# Reshaping a minibinder against a bacterial Rrf2 family transcriptional regulator

The binder covers a mixed surface on this Rrf2 family regulator. One helical face presents small alanines among long polar and charged side chains. Beside it, a short strand leads into a glycine-rich loop carrying an arginine.

Target sequence: MSTVLKLSEAASIAFHAMLFVAENTDGPVSAKTIASALDVSEAHLAKVLQRLAGVGLLRSTRGPKGGFTLGKPAKKITLLDVYEAIEGALSSARCLFGTPICDRKQCIFGEILPEVSKRLREHMATKTLFQLAQ

Starting binder, 72 residues in four helices: MEELIEQFREDFKEAYQEGNKDLEPVDLGVIVINEQSEENQEAFWNMSDEELEELMEGFFEIYEELMEEARQ

Helices 2, 3 and 4 of the binder meet the helical face, while helix 2 and the loop before it also reach the strand and the glycine-rich loop. None of these binders has been made or assayed; all structures and effects on binding are computed. Each round changes the template, meaning the best design so far, and is compared with it.

## Round 1: Asp22Ala, Gln41Asn, Trp45Arg, Met56Lys

These changes are predicted to be strongly deleterious. No reliable complex emerges, so only the old contacts offer clues. Binder Trp45 lies against target Lys47, Arg51 and Ile86, where an arginine would plausibly be repelled. Met56Lys also puts a charge where the binder covered target Ala43 and Ala46.

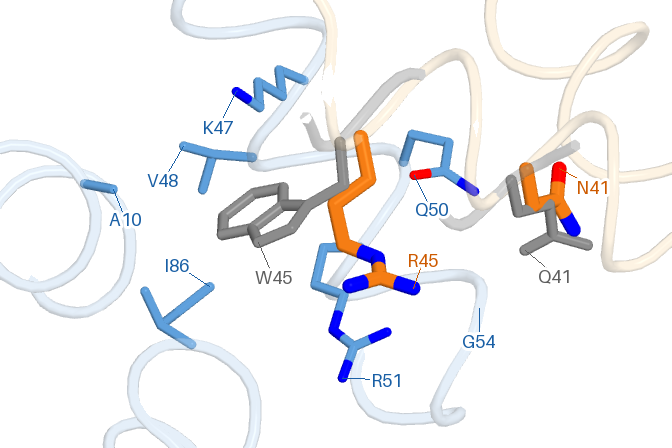
Trp45Arg and Gln41Asn near target Lys47, Gln50, Arg51 and Ile86, with old side chains gray, new ones orange and target residues blue. Dashes in these pictures mark polar contacts in a single prediction; a bond that most other predictions lack is treated as absent in the text.

## Round 2: Asn20Trp, Val26Tyr

The pair is inferior by the score. In helix 2, binder Val26 fits among target Ala31, Glu42 and Ala46. Tyrosine instead meets target Glu42 and Ala43, and other packing is lost, suggesting that the ring is too large. Binder Trp20 trades a hydrogen bond to target Arg62 for packing.

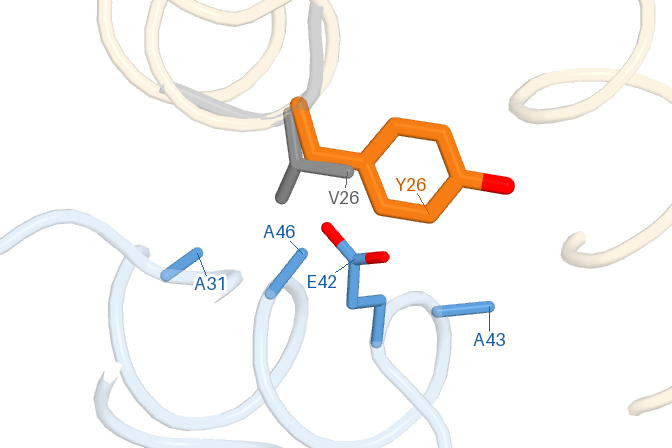
Val26Tyr beside target Ala31, Glu42, Ala43 and Ala46.

## Round 3: Asn20Ala, Gln41Arg, Glu42Lys, Asn46Leu

The predicted effect is deleterious. Reversing the charge of binder Glu42 removes its salt bridge to target Arg51, while binder positions 20 and 41 lose hydrogen bonds to target Arg62 and Gln50, respectively. Binder position 46 only grazes the target either way, offering little compensation.

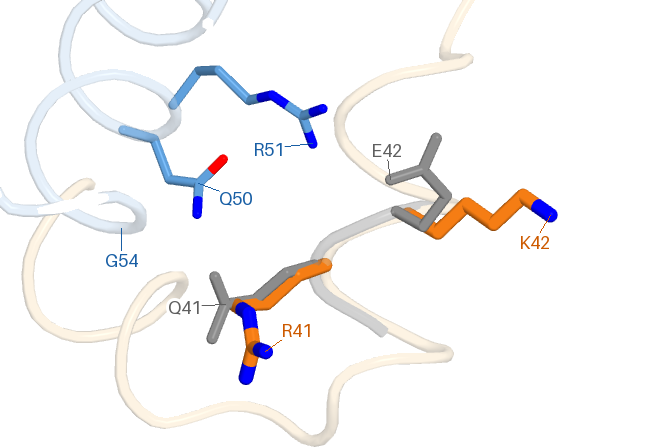
Gln41Arg and Glu42Lys with target Gln50, Arg51 and Gly54.

## Round 4: Phe44Leu, Asp49Ser

By the score this variant is far inferior, and its placement on the target is uncertain. In the template, binder Phe44 spans target Ala46, Lys47 and Gln50, and binder Asp49 hydrogen-bonds to target His44. The smaller replacements may fall short of those partners.

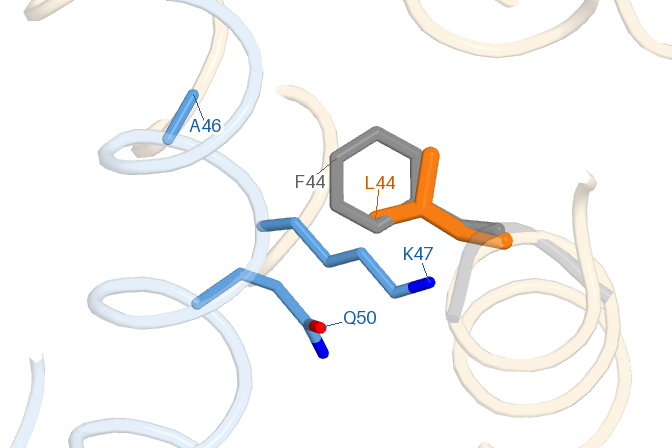
Phe44Leu opposite target Ala46, Lys47 and Gln50.

## Round 5: Val26Thr, Ile31Arg

This pair is predicted to be beneficial, and both changes enter the template. Binder Thr26, similar in shape to valine, stays against target Ala31 and adds a hydrogen bond to target Glu42. Binder Arg31 keeps isoleucine's packing partners while hydrogen-bonding to the backbone and side chain of target Ser60.

The new bonds apparently outweigh two costs at target Arg62: a nearby like charge, and the loss of its salt bridge with binder Glu35. Neither change can be credited alone.

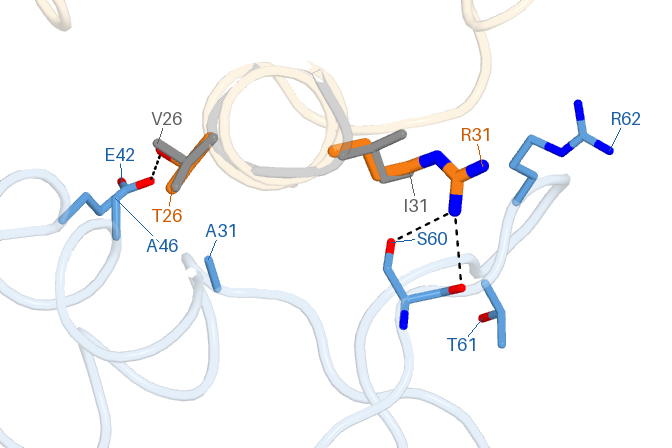
Ile31Arg and Val26Thr with target Ala31, Glu42, Ser60 and Arg62.

## Round 6: Asp22Asn, Val30Ile, Arg31Met, Met56Glu

Against the new template, the set is inferior by the score. Binder Met31 retains packing but loses the hydrogen bonds to target Ser60. Binder Glu56 brings a probably unfavorable negative charge near target Glu42. Binder Ile30 keeps valine's partners, while Asn22 largely releases the target loop.

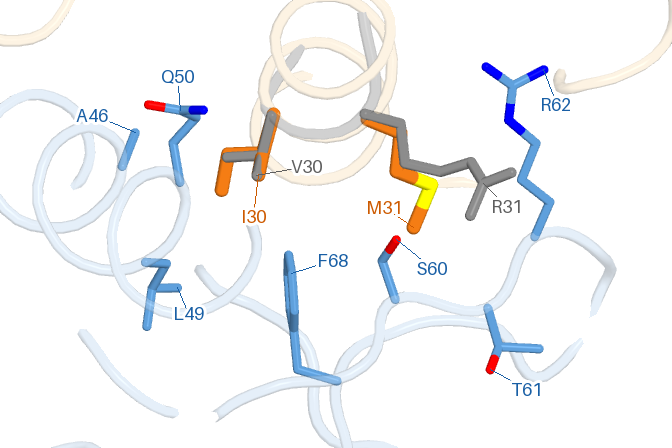
Val30Ile and Arg31Met near target Leu49, Ser60, Arg62 and Phe68.

## Round 7: Ile5Met, Lys13Arg, Asn34Thr, Met67Ala

The result is superior by the score, and all four changes are carried forward. In helix 2, binder Thr34 preserves asparagine's hydrogen bond to target Gln50 and adds packing against target Ala53, plausibly through its methyl group. The other three positions make no lasting target contact, although they could contribute through the binder's own fold.

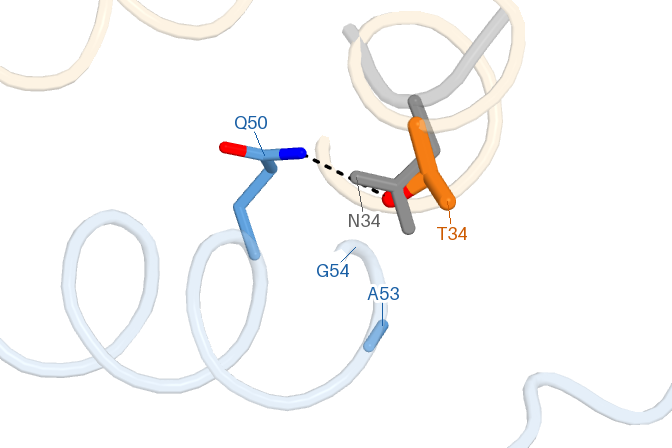
Asn34Thr beside target Gln50, Ala53 and Gly54.

## Round 8: Thr26Val, Val30His, Arg31Glu, Asp49Tyr

Together these are predicted to be deleterious. Binder Glu31 forms a salt bridge with target Arg62 but gives up arginine's bonds to target Ser60. Binder His30 gains hydrogen bonds yet leaves target Ala46 and Leu49, and binder Val26 cannot hydrogen-bond to target Glu42. The new polar contacts seem not to repay these losses.

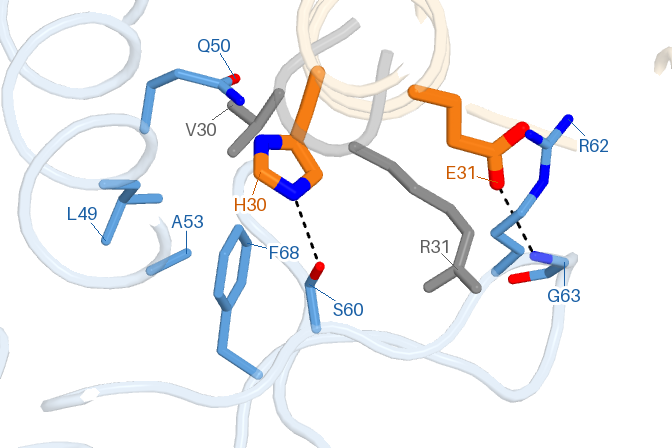
Val30His and Arg31Glu with target Gln50, Ser60, Arg62 and Phe68.

## Round 9: Glu24Gln, Arg31Lys, Phe44Gln, Leu52Gln

This design is far inferior by the score. Binder Lys31 remains a positive charge near target Arg62, without the bonds to target Ser60. Glutamines at binder positions 44 and 52 surrender much of the packing along the target helix, probably because amides are poor substitutes for hydrophobic surface.

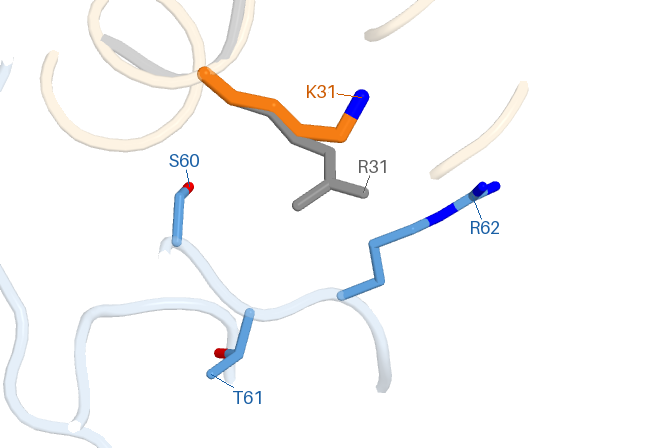
Arg31Lys next to target Ser60, Thr61 and Arg62.

## Round 10: Thr26Asp, Thr34Asn, Asp49Asn, Leu52Tyr

A strongly deleterious effect is predicted, with no dependable bound arrangement. Binder Asp26 would face target Glu42 with a like charge where threonine offered a hydrogen bond. Binder Tyr52 might also crowd leucine's site among target Ala43, His44 and Lys47.

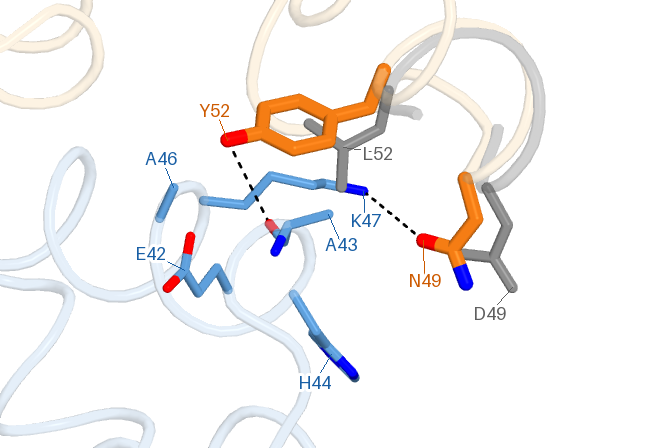
Leu52Tyr and Asp49Asn near target Ala43, His44 and Lys47.

## Round 11: Glu24Asp, Arg31Leu, Gln41Met, Leu52Met

The score places this variant far below the template. Binder Leu31 and Met41 touch more residues than before but lose hydrogen bonds to target Ser60 and Gln50, and binder Met52 leaves target His44. Wider packing appears insufficient, even with a new salt bridge from binder Asp24 to target Lys32.

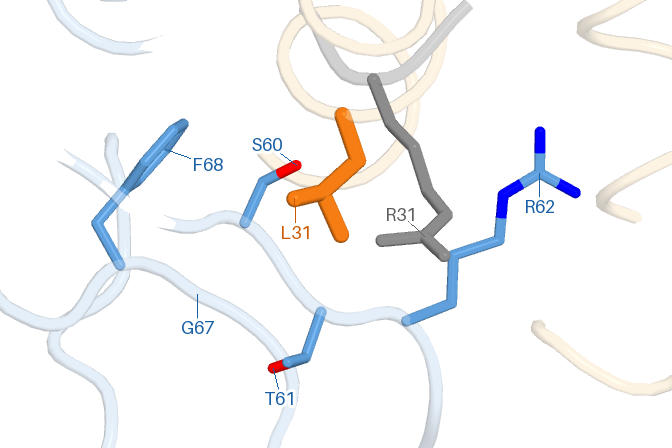
Arg31Leu among target Ser60, Thr61, Arg62, Gly67 and Phe68.

## Round 12: Glu24Asp, Thr26Val

These two changes are predicted to be deleterious. Binder Val26 fills threonine's site without its hydrogen bond to target Glu42, and binder Asp24 approaches that same acid. Binder Arg31 also loses a bond to target Ser60, so the penalty may have several sources.

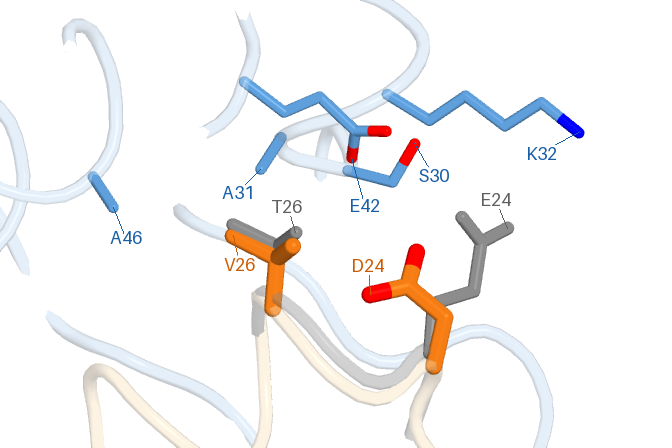
Thr26Val and Glu24Asp with target Ala31, Lys32, Glu42 and Ala46.

## Round 13: Glu24Thr, Thr34Ile, Gln41His, Phe60Asn

The combination is far inferior by the score. Binder Ile34 loses threonine's hydrogen bond to target Gln50 and its contact with target Ala53, while binder His41 holds that glutamine only through a backbone hydrogen bond. The binder's loop also loses contact with target Gly63, Pro64 and Gly66, which may add to the cost.

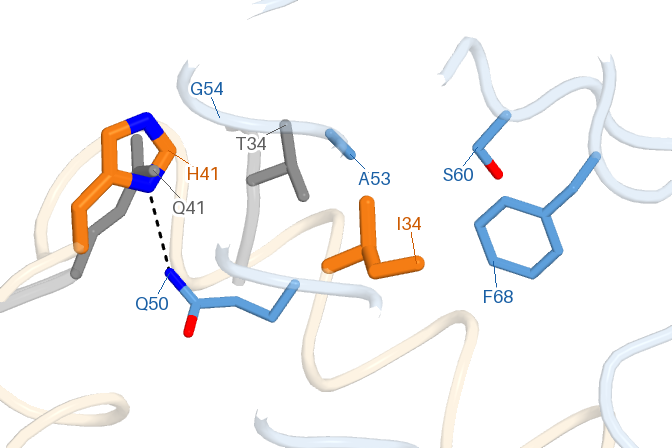
Thr34Ile and Gln41His around target Gln50, Ala53 and Phe68.

## Round 14: Asn20Glu, Asp22Tyr, Leu23Glu, Arg31Tyr

This set is predicted to be about neutral, and the template is kept. Binder Tyr31 rests on target Ser60 and Arg62 without arginine's hydrogen bonds or its like charge. Binder Glu23 gains a salt bridge to target Arg62 and a bond to the backbone of target Gly63, perhaps balancing the loss.

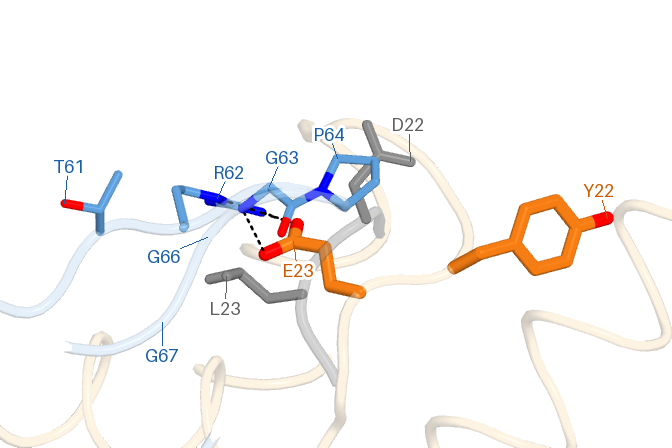
Leu23Glu and Asp22Tyr along target Arg62, Gly63, Pro64 and Gly66.

## Round 15: Val30Leu, Leu52Ile

The prediction for this pair is strongly deleterious. Binder Leu30 loses contact with target Gln50, and binder Ile52 loses target His44 and Lys47. Binder Arg31 also gives up both bonds to target Ser60. Since both replacements are hydrophobic, side-chain shape is the likely issue.

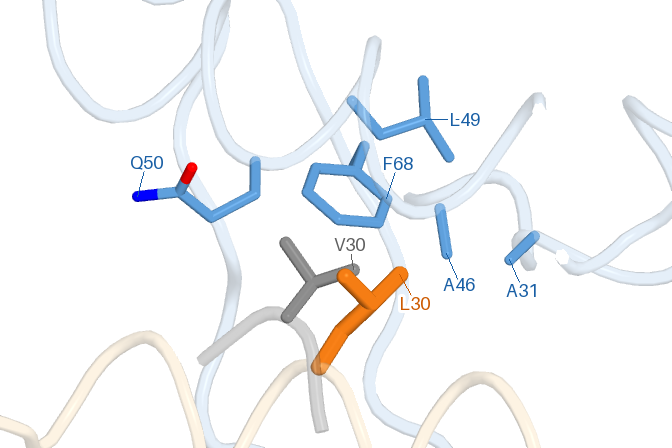
Val30Leu amid target Ala46, Leu49, Gln50 and Phe68.

## Round 16: Glu24Pro, Arg31His, Glu42Leu, Leu52Tyr

By the score, this design is inferior. Binder Leu42 cannot keep the salt bridge to target Arg51. Binder Tyr52 bonds to the backbone of target Ala43 and Lys47, but target His44 loses its contacts with binder positions 49 and 52. Binder His31 hydrogen-bonds to target Ser60 and Arg62, though it misses the serine's backbone.

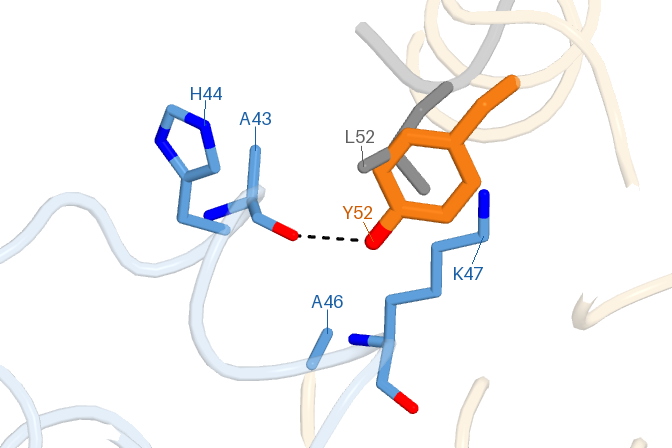
Leu52Tyr beside target Ala43, His44, Ala46 and Lys47.

## Round 17: Arg31Trp, Phe44Thr

The two changes are predicted to be strongly deleterious. Binder Trp31 leans on target Arg62 and abandons target Ser60. Binder Thr44 scarcely reaches target Lys47 and leaves target Gln50, probably being too small to replace the ring.

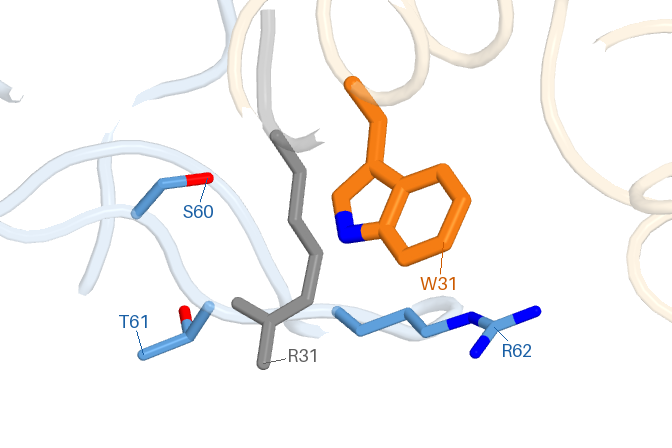
Arg31Trp with target Ser60, Thr61 and Arg62.

## Round 18: Asp27Asn, Val30Gln, Gln41Asn, Trp45Leu

This variant is far inferior by the score and yields no trustworthy complex. Judging from the template, binder Gln30 would push a polar group toward target Leu49 and Phe68. Binder Leu45 would offer less surface than tryptophan to target Lys47, Arg51 and Ile86.

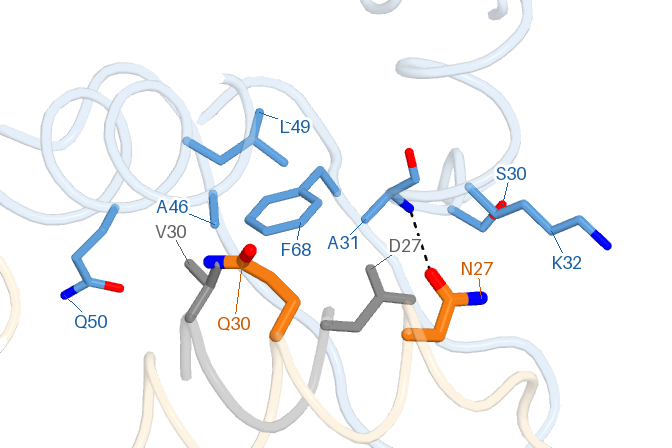
Val30Gln and Asp27Asn near target Ser30, Ala31, Leu49 and Phe68.

## The resulting design

The design from round 7 is the best overall and is superior to the start by the score. It carries Val26Thr and Ile31Arg together with Ile5Met, Lys13Arg, Asn34Thr and Met67Ala, and its interface is predicted with confidence.

Final sequence: MEELMEQFREDFREAYQEGNKDLEPTDLGVRVITEQSEENQEAFWNMSDEELEELMEGFFEIYEELAEEARQ

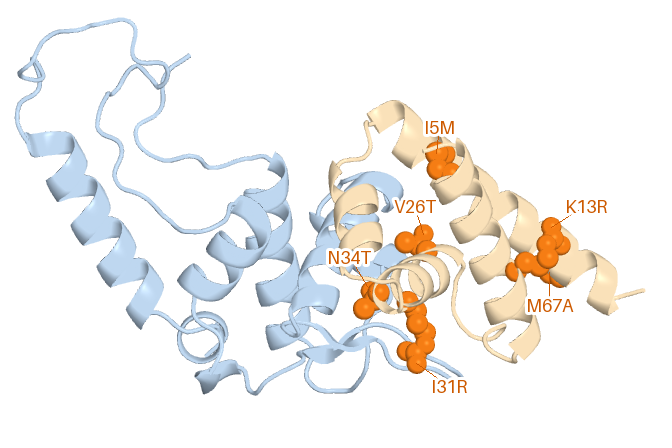
The final complex, with the target pale blue, the binder pale orange and side chains that differ from the start as orange spheres.

## What this target wants from a binder

Every round combines changes, so preferences at single positions are inferences. Along binder helix 2, the predictions favor side chains that both pack and hydrogen-bond: Thr26 for target Glu42, Arg31 for target Ser60, and Thr34 for target Gln50 and Ala53. Tyrosine at binder position 31 scores comparably when accompanied by loop changes that include Leu23Glu.

The predictions also favor keeping closely fitted hydrophobic groups. Compact binder Val30 sits against target Leu49 and Phe68, aromatic binder Phe44 and Trp45 lie along target Lys47, and binder Leu52 and Met56 cover target Ala43. Around them, binder Gln41, Glu42 and Asp49 supply polar partners for target Gln50, Arg51 and His44, respectively.

The predictions disfavor designs that shrink the two aromatics, reshape binder positions 30 and 52, or put a large ring at position 26. They likewise disfavor designs that bring acids near target Glu42 or positive charges near target Arg51.